# Designing a nanobody against RaiA

The target is ribosome-associated translation inhibitor RaiA: MQIHIKGTNLELTDAIKNYAHEKISSLEKFYDGVLIARVEVGVTTKHHQKGNIFRAEANLEVPQKYNLRAEAEKEDLYMAINEVKDDLQRQIKKFKEKKRGNFKF

The starting nanobody, numbered sequentially rather than by an antibody scheme: QVQLQESGGGLVQAGGSLRLSCAASGTISKIPLMGWYRQAPGKEREFVATILDDGTTRYADSVKGRFTISRDNAKNTVYLQMNSLKPEDTAVYYCAVVVSGRSAKDYWGQGTQVTVSS

The two are predicted to dock like this:
Amino acid sequence: MQIHIKGTNLELTDAIKNYAHEKISSLEKFYDGVLIARVEVGVTTKHHQKGNIFRAEANLEVPQKYNLRAEAEKEDLYMAINEVKDDLQRQIKKFKEKKRGNFKF
Amino acid sequence: QVQLQESGGGLVQAGGSLRLSCAASGTISKIPLMGWYRQAPGKEREFVATILDDGTTRYADSVKGRFTISRDNAKNTVYLQMNSLKPEDTAVYYCAVVVSGRSAKDYWGQGTQVTVSS
């Protein structure tokens, strides 16, 4: 799959890009038909006494005009990215079950 | 609040081996990602290898099969075993880590020189 990563209110360092890339690319183990993954990571921010709230979002473009989308907000960016990956993994399972029923030959 | 100390660089003949180490110290809770990057003179910094907290590794195509990344979580230390070194591997090698917490900041070491002569 092609993976595009965007940062919002956050410096998108090589380390952050690499973490997001590896977590989203791991979804290929469950479905090899994802065409494009568009990932956004950032700070939702504002009035926090104890630090930032981070947001991760990913949109997976799959065949036949389907999109799978997940987002998460956490006090830790890497936890947010992991939750997005886990959510997409669950959605991929449901998508494959539906597609298998539709494409029985 | 996090300091990185690289070691293990130096001069080596082509075909030789080196092992780089990078120890993280300071105020550290968890380290989701540790990695190695390099910059040759006149070139942009490039990715070499990463290792995640779950043990997942990734390598640049140019080093696959020759370099091995590993980590010791008890010591907050990442290693890069570099085998079958080539003159093209000559660069300053930097370690980088990401530390869990309410900051999305990454930390970089000062770099260690690796020189591979023919």
């Amino acid at each position: 799959m092609q993976i595009h990563i965007k940062g919002t209110n956050l410096e998108l360092t090589d380390a952050i890009k690499n973490y997001a890339h590896e977590k989203i690319s791991s979804l290929e183990k469950f479905y090899d038909g994802v065409l494009i993954a568009r990932v956004e990571v950032g700070v939702t921010t504002k009035h926090h006494q104890k630090g930032n709230i981070f947001r991760a979002e990913a949109n997976l473009e799959v065949p036949q005009k389907y999109n799978l989308r997940a987002e998460a907000e956490k006090e830790d960016l890497y936890m947010a990215i992991n939750e997005v990956k886990d959510d997409l993994q669950r959605q991929i399972k449901k998508f494959k079950e539906k597609k298998r029923g539709n494409f029985k030959f | 609040q996090v300091q990185l100390q690289e070691s293990g660089g130096g001069l080596v003949q082509a075909g030789g081996s080196l092992r780089l180490s990078c120890a993280a110290s300071g105020t550290i809770s968890k380290i989701p990602l540790m990695g190695w990057y390099r910059q040759a003179p006149g070139k942009e910094r490039e990715f070499v290898a990463t290792i995640l907290d779950d043990g997942t590794t990734r390598y640049a195509d140019s080093v696959k099969g020759r370099f091995t990344i590993s980590r010791d979580n008890a010591k907050n230390t990442v290693y890069l075993q570099m085998n079958s070194l080539k003159p093209e591997d000559t660069a300053v090698y930097y370690c980088a880590v990401v530390v869990s917490g309410r900051s999305a900041k990454d930390y970089w070491g000062q770099g260690t020189q690796v020189t591979v002569s023919s």

Every structure and binding outcome here comes from prediction, not from measurement.

## Gly101→Ser, Ser103→Tyr and Asp106→Tyr

Q: The parent, meaning the best design so far, is the starting nanobody, which has no reliable placement on RaiA. What happens when its CDR3 takes Gly101→Ser, Ser103→Tyr and Asp106→Tyr?

A: The mutant ranks worse and is dropped. It has no reliable placement either, so contacts cannot explain the result.

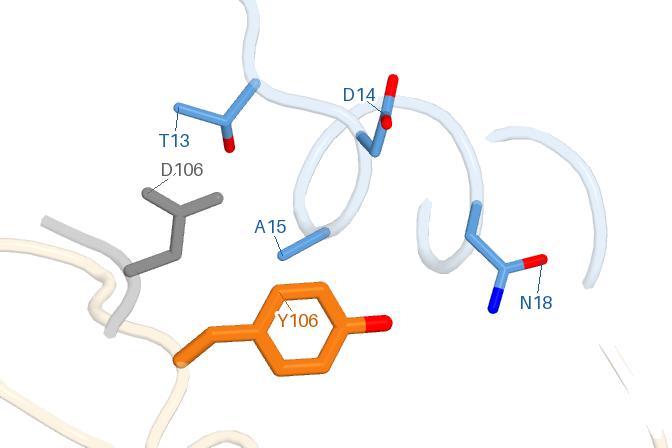
Asp106→Tyr, with the old side chain gray, the new one orange, and target Thr13, Asp14, Ala15 and Asn18 blue. These views use one predicted model apiece and draw its polar contacts as dashes; the text follows the consensus of the predictions, so the two can differ.

## Arg102→Pro

Q: Arg102, in CDR3, has no established partners. What does Arg102→Pro do?

A: It is predicted to impair binding, so arginine stays. Proline may restrict the loop unfavorably, though the pose remains too uncertain to tell.

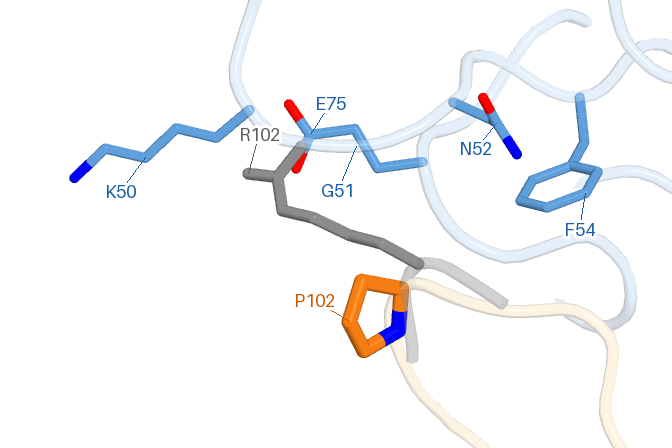
Arg102→Pro with target Lys50, Gly51, Asn52, Phe54 and Glu75.

## Leu52→Val

Q: The contacts of CDR2's Leu52 are also unknown. Does shortening it, Leu52→Val, matter?

A: The ranking hardly moves, and the parent stands. No dependable binding mode emerges.

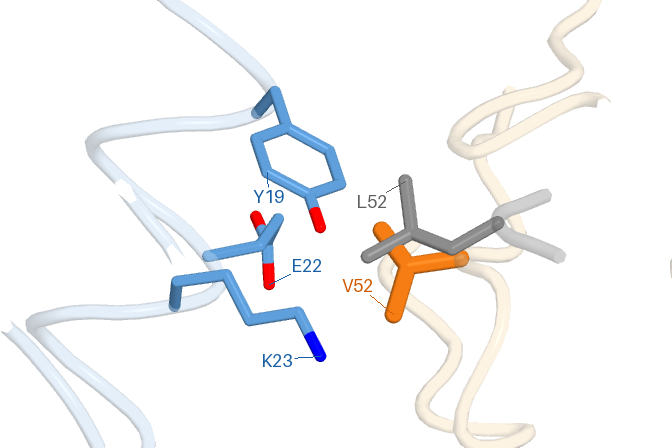
Leu52→Val with target Tyr19, Glu22 and Lys23.

## Gly101→Tyr, Ser103→Leu and Asp106→Glu

Q: Gly101→Tyr, Ser103→Leu and Asp106→Glu add bulk to the unplaced CDR3 while preserving its charge. How does this mutant fare?

A: The predicted effect is negative, and none of the substitutions is kept. The pose is unresolved, and blame cannot be divided among them.

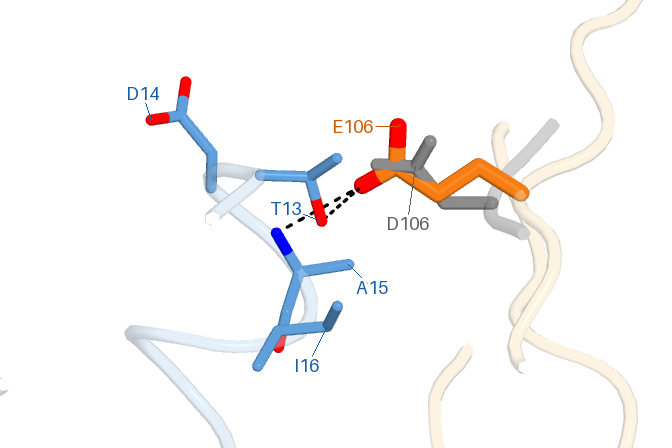
Asp106→Glu with target Thr13, Asp14, Ala15 and Ile16.

## Asp53→Trp

Q: Asp53→Trp exchanges a small CDR2 acid, its partners still unknown, for a large aromatic group. Help or harm?

A: It is expected to hurt, so aspartate remains. Without a trustworthy pose, lost charge and added bulk are both possible causes.

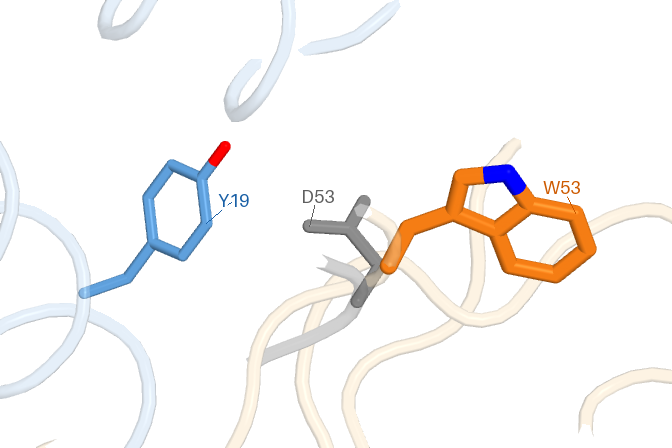
Asp53→Trp with target Tyr19.

## Arg58→Tyr

Q: Arg58, in CDR2, likewise has no assigned contacts. What follows from Arg58→Tyr, which replaces its positive charge with a phenol ring?

A: The mutant is predicted to bind more weakly and is set aside. Its placement is too doubtful to supply a reason.

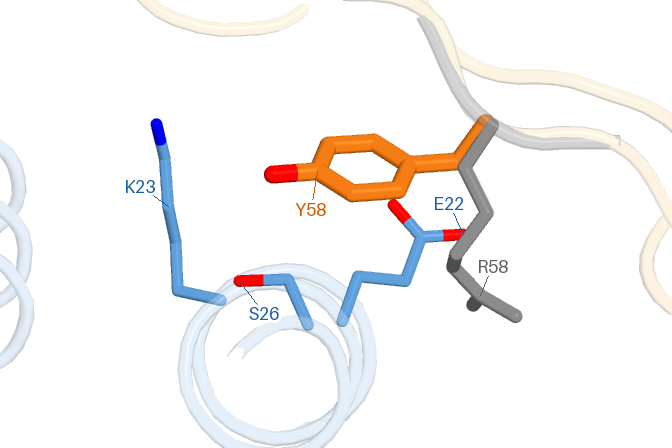
Arg58→Tyr, with the old binder laid onto the new pose, near target Glu22, Lys23 and Ser26.

## Leu52→Trp

Q: Return to Leu52 in CDR2, still without known neighbors. What if it grows, through Leu52→Trp?

A: This ranks worse, and leucine is retained. The indole may be too large, but no credible pose confirms that.

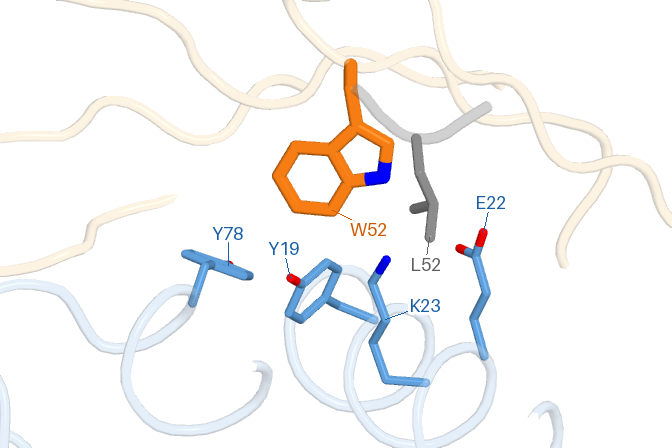
Leu52→Trp with target Tyr19, Glu22, Lys23 and Tyr78.

## Arg102→Lys

Q: Arg102→Lys keeps a positive charge at this unplaced CDR3 position. Does the kind of cation matter?

A: Predicted binding is about the same, so the parent is unchanged. The mutant can be placed on RaiA, but its lysine only grazes target Lys50, Asn52, Phe54 and Glu75, which suggests that it contributes little.

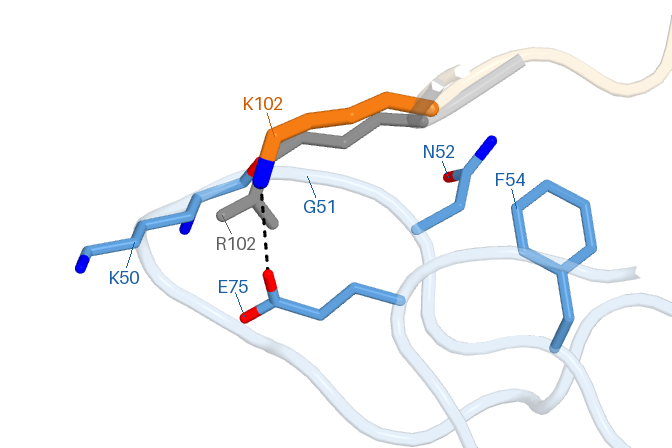
Arg102→Lys with target Lys50, Asn52, Phe54 and Glu75.

## Pro32→Tyr, Leu33→Met and Arg102→Asn

Q: Pro32→Tyr and Leu33→Met alter CDR1, while Arg102→Asn alters CDR3. None of the old residues has defined contacts. What do they do together?

A: The mutant ranks better and becomes the parent. Tyr32 lies against target Tyr19, Asp76 and Tyr78, hydrogen bonding to Asp76. Met33 meets target Ala15, Asn18 and Tyr19. Asn102 touches target Gly51 and Asn52 and hydrogen bonds to the backbone of Asn52 and Glu75. A ring bearing a hydroxyl plausibly suits a patch of tyrosines beside an acid, but this mutant cannot assign credit to any one substitution.

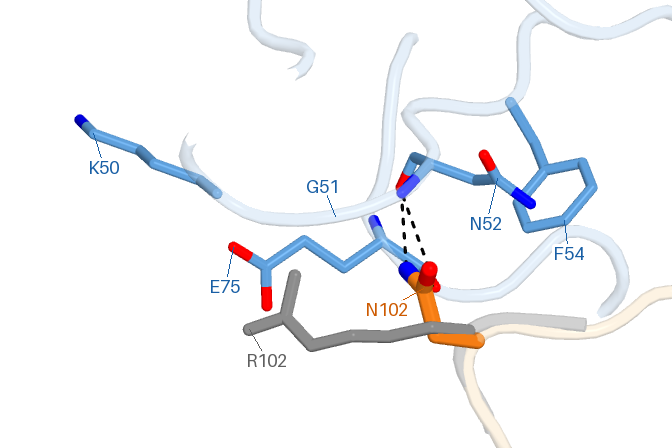
Arg102→Asn with target Gly51, Asn52, Phe54 and Glu75.

## Asp106→Pro

Q: In the new parent, CDR3's Asp106 touches target Thr13 and Ala15 and hydrogen bonds to Thr13. What comes of Asp106→Pro?

A: It is predicted to improve binding greatly and is carried forward. Pro106 rests on target Ala15, without the hydrogen bond. Elsewhere, binder Asp53 gains contact with target Tyr19, while binder Val98 leaves target Ala15. Proline may stiffen the loop usefully, or remove an acid unwelcome near target Asp14; the contacts alone do not explain so large a gain.

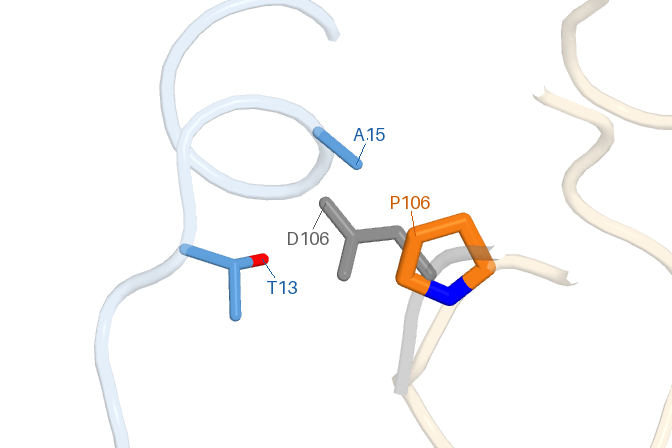
Asp106→Pro with target Thr13 and Ala15.

## Leu52→Phe

Q: Leu52 of CDR2 now sits against target Tyr19 and Glu22. How does Leu52→Phe compare?

A: The mutant is predicted to bind more tightly and takes over as parent. Phe52 keeps those neighbors and reaches target Asn18. Around target Glu22, binder Thr56 gains contact and a hydrogen bond, binder Arg58 loses contact, and binder Asp54 brings a like charge close. A flat ring of moderate size may cover this helix better than leucine or valine does. Tryptophan may overshoot, although it and valine were tried in a different parent.

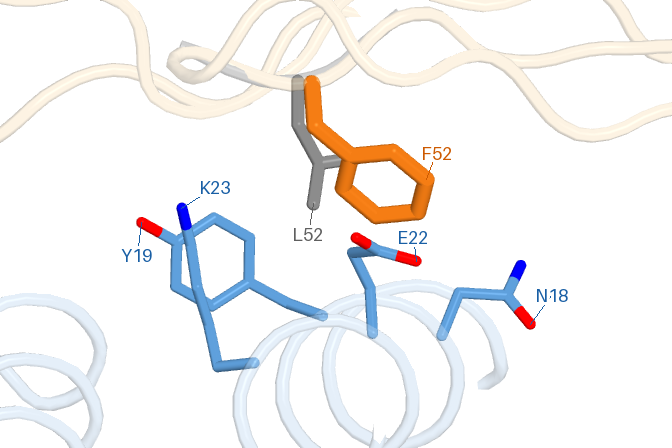
Leu52→Phe with target Asn18, Tyr19, Glu22 and Lys23.

## Ala104→Gly

Q: Ala104, in CDR3, nestles against target Ile16, Phe54 and Leu77, and its backbone hydrogen bonds to target Tyr78. What is the effect of Ala104→Gly?

A: The mutant ranks far worse, so alanine stays. Glycine keeps the backbone bond but loses the nonpolar contacts, and binder Asn102 loses its hold on target Asn52 and Glu75. The methyl group probably fills a small hydrophobic hollow, and glycine may also loosen the loop.

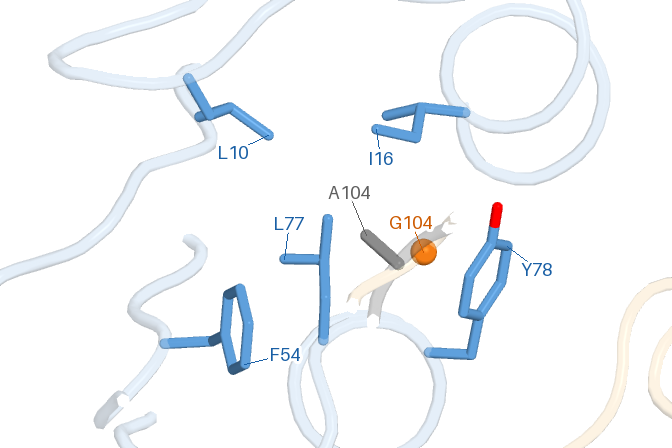
Ala104→Gly with target Leu10, Ile16, Phe54, Leu77 and Tyr78.

## Tyr32→Ser

Q: CDR1's Tyr32 contacts target Tyr19, Asp76 and Tyr78, with a hydrogen bond to Asp76. What happens with Tyr32→Ser, which offers a hydroxyl on a shorter side chain?

A: The predicted effect is strongly negative, and tyrosine is kept. Serine finds no lasting contact, and the nanobody adopts a different pose. The ring likely provides both a packing surface and the reach to deliver the hydroxyl to the target's acid.

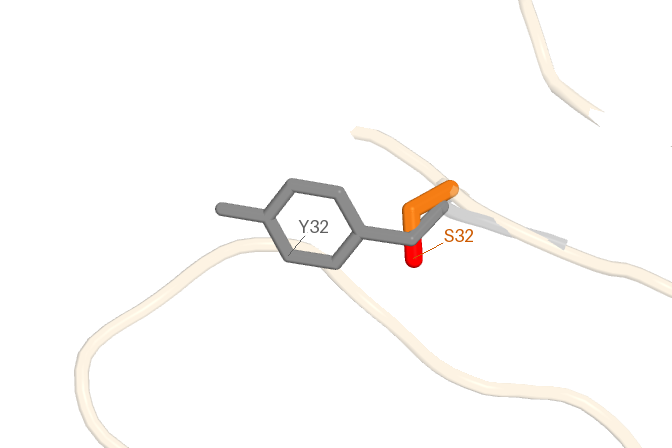
Tyr32→Ser, with the old binder laid onto the new pose and no target residue near enough to draw.

## Met33→Phe, Phe52→Tyr and Asn102→Ser

Q: Met33 in CDR1 now touches target Tyr19; Phe52 in CDR2 covers target Asn18, Tyr19 and Glu22; Asn102 in CDR3 engages target Gly51, Asn52 and Glu75. What about combining Met33→Phe, Phe52→Tyr and Asn102→Ser?

A: The combination is expected to hurt badly and is discarded. Phe33 contacts target Ala15, Tyr19 and Tyr78, Tyr52 keeps the same neighbors, and Ser102 merely brushes target Asn52, Phe54 and Glu75, without asparagine's hydrogen bonds. Crowding at 33 or a poorly accommodated hydroxyl at 52 could be responsible, but no substitution is isolated.

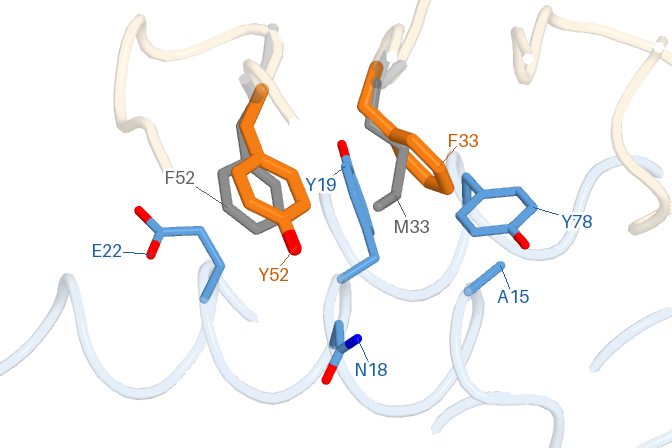
Phe52→Tyr and Met33→Phe with target Ala15, Asn18, Tyr19, Glu22 and Tyr78.

## Asn102→Ile

Q: CDR3's Asn102 touches target Gly51 and Asn52 and hydrogen bonds to the backbone of Asn52 and Glu75. What does the nonpolar replacement Asn102→Ile do?

A: It ranks about level with the parent, which is retained. Isoleucine loses those bonds and only skims target Lys50, Phe54 and Glu75. The bonds apparently add little net benefit, perhaps because water satisfies these loop groups equally well.

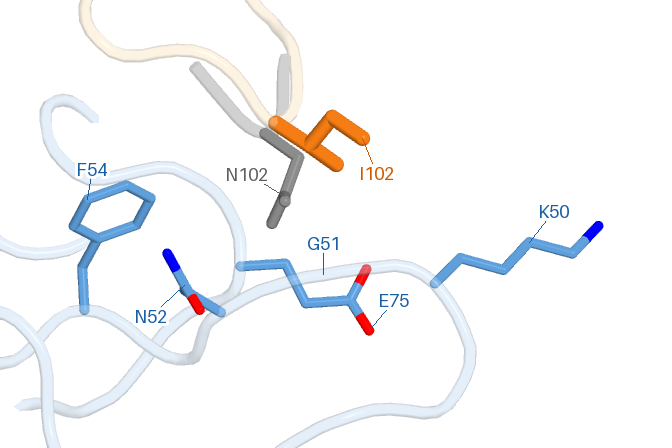
Asn102→Ile with target Lys50, Gly51, Asn52, Phe54 and Glu75.

## Met33→Leu, Asn102→Leu and Ala104→Gly

Q: CDR1's Met33 meets target Tyr19. In CDR3, Asn102 engages target Gly51, Asn52 and Glu75, and Ala104 faces target Ile16, Phe54 and Leu77. Where do Met33→Leu, Asn102→Leu and Ala104→Gly lead?

A: The mutant is predicted to bind far more weakly and is not kept. Leu33 still touches target Tyr19, Leu102 leans on target Glu75, and Gly104 retains only its backbone bond to target Tyr78. Binder Pro106 also loses target Ala15. Ala104→Gly ranks far worse on its own, making it the likeliest cause, though the leucines may contribute.

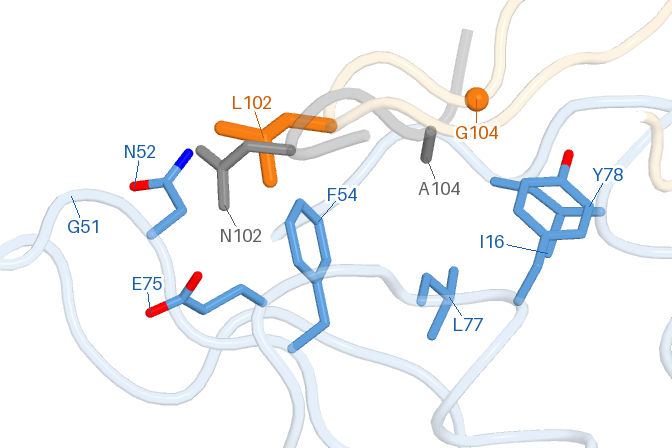
Asn102→Leu and Ala104→Gly with target Ile16, Asn52, Phe54, Glu75, Leu77 and Tyr78.

## What RaiA wants from a binder

The best design carries Pro32→Tyr, Leu33→Met, Leu52→Phe, Arg102→Asn and Asp106→Pro. It ranks far better than the start, and its interface is modelled with confidence.

Its sequence: QVQLQESGGGLVQAGGSLRLSCAASGTISKIYMMGWYRQAPGKEREFVATIFDDGTTRYADSVKGRFTISRDNAKNTVYLQMNSLKPEDTAVYYCAVVVSGNSAKPYWGQGTQVTVSS

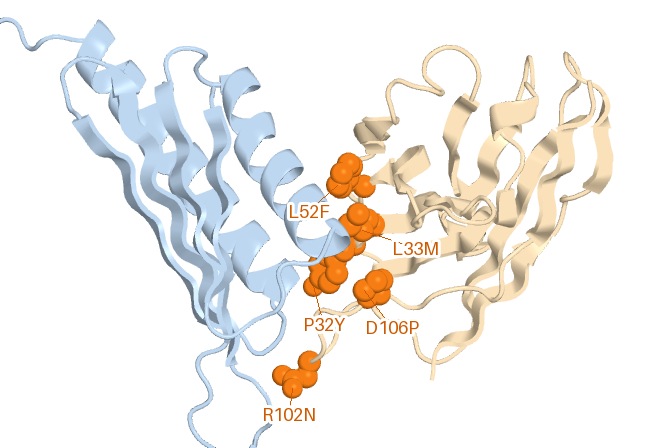
The final complex, with the target pale blue, the binder pale orange, and side chains that differ from the start as orange spheres.

The predictions favor a binder that covers the target helix around Tyr19 and the neighboring stretch from Asp76 to Tyr78. Single substitutions give the clearest support to four binder residues: tyrosine at 32 for aromatic contact and a hydrogen bond, phenylalanine at 52 against the helix, alanine at 104 in a hydrophobic hollow, and proline rather than aspartate at 106.

Polar CDR2 residues complete the modelled interface. Binder Asp53 and Asp54 form salt bridges with target Lys23, while binder Thr56 and Arg58 hydrogen bond to target Glu22 and Asn18, respectively. Binder position 102 accepts either asparagine or isoleucine, and the separate value of Met33 is untested.

Above all, the predictions disfavor shrinking binder Tyr32 to serine or Ala104 to glycine. Less certainly, since the evidence comes from the unplaced starting design, they argue against tryptophan at 52 or 53, tyrosine at 58 and proline at 102.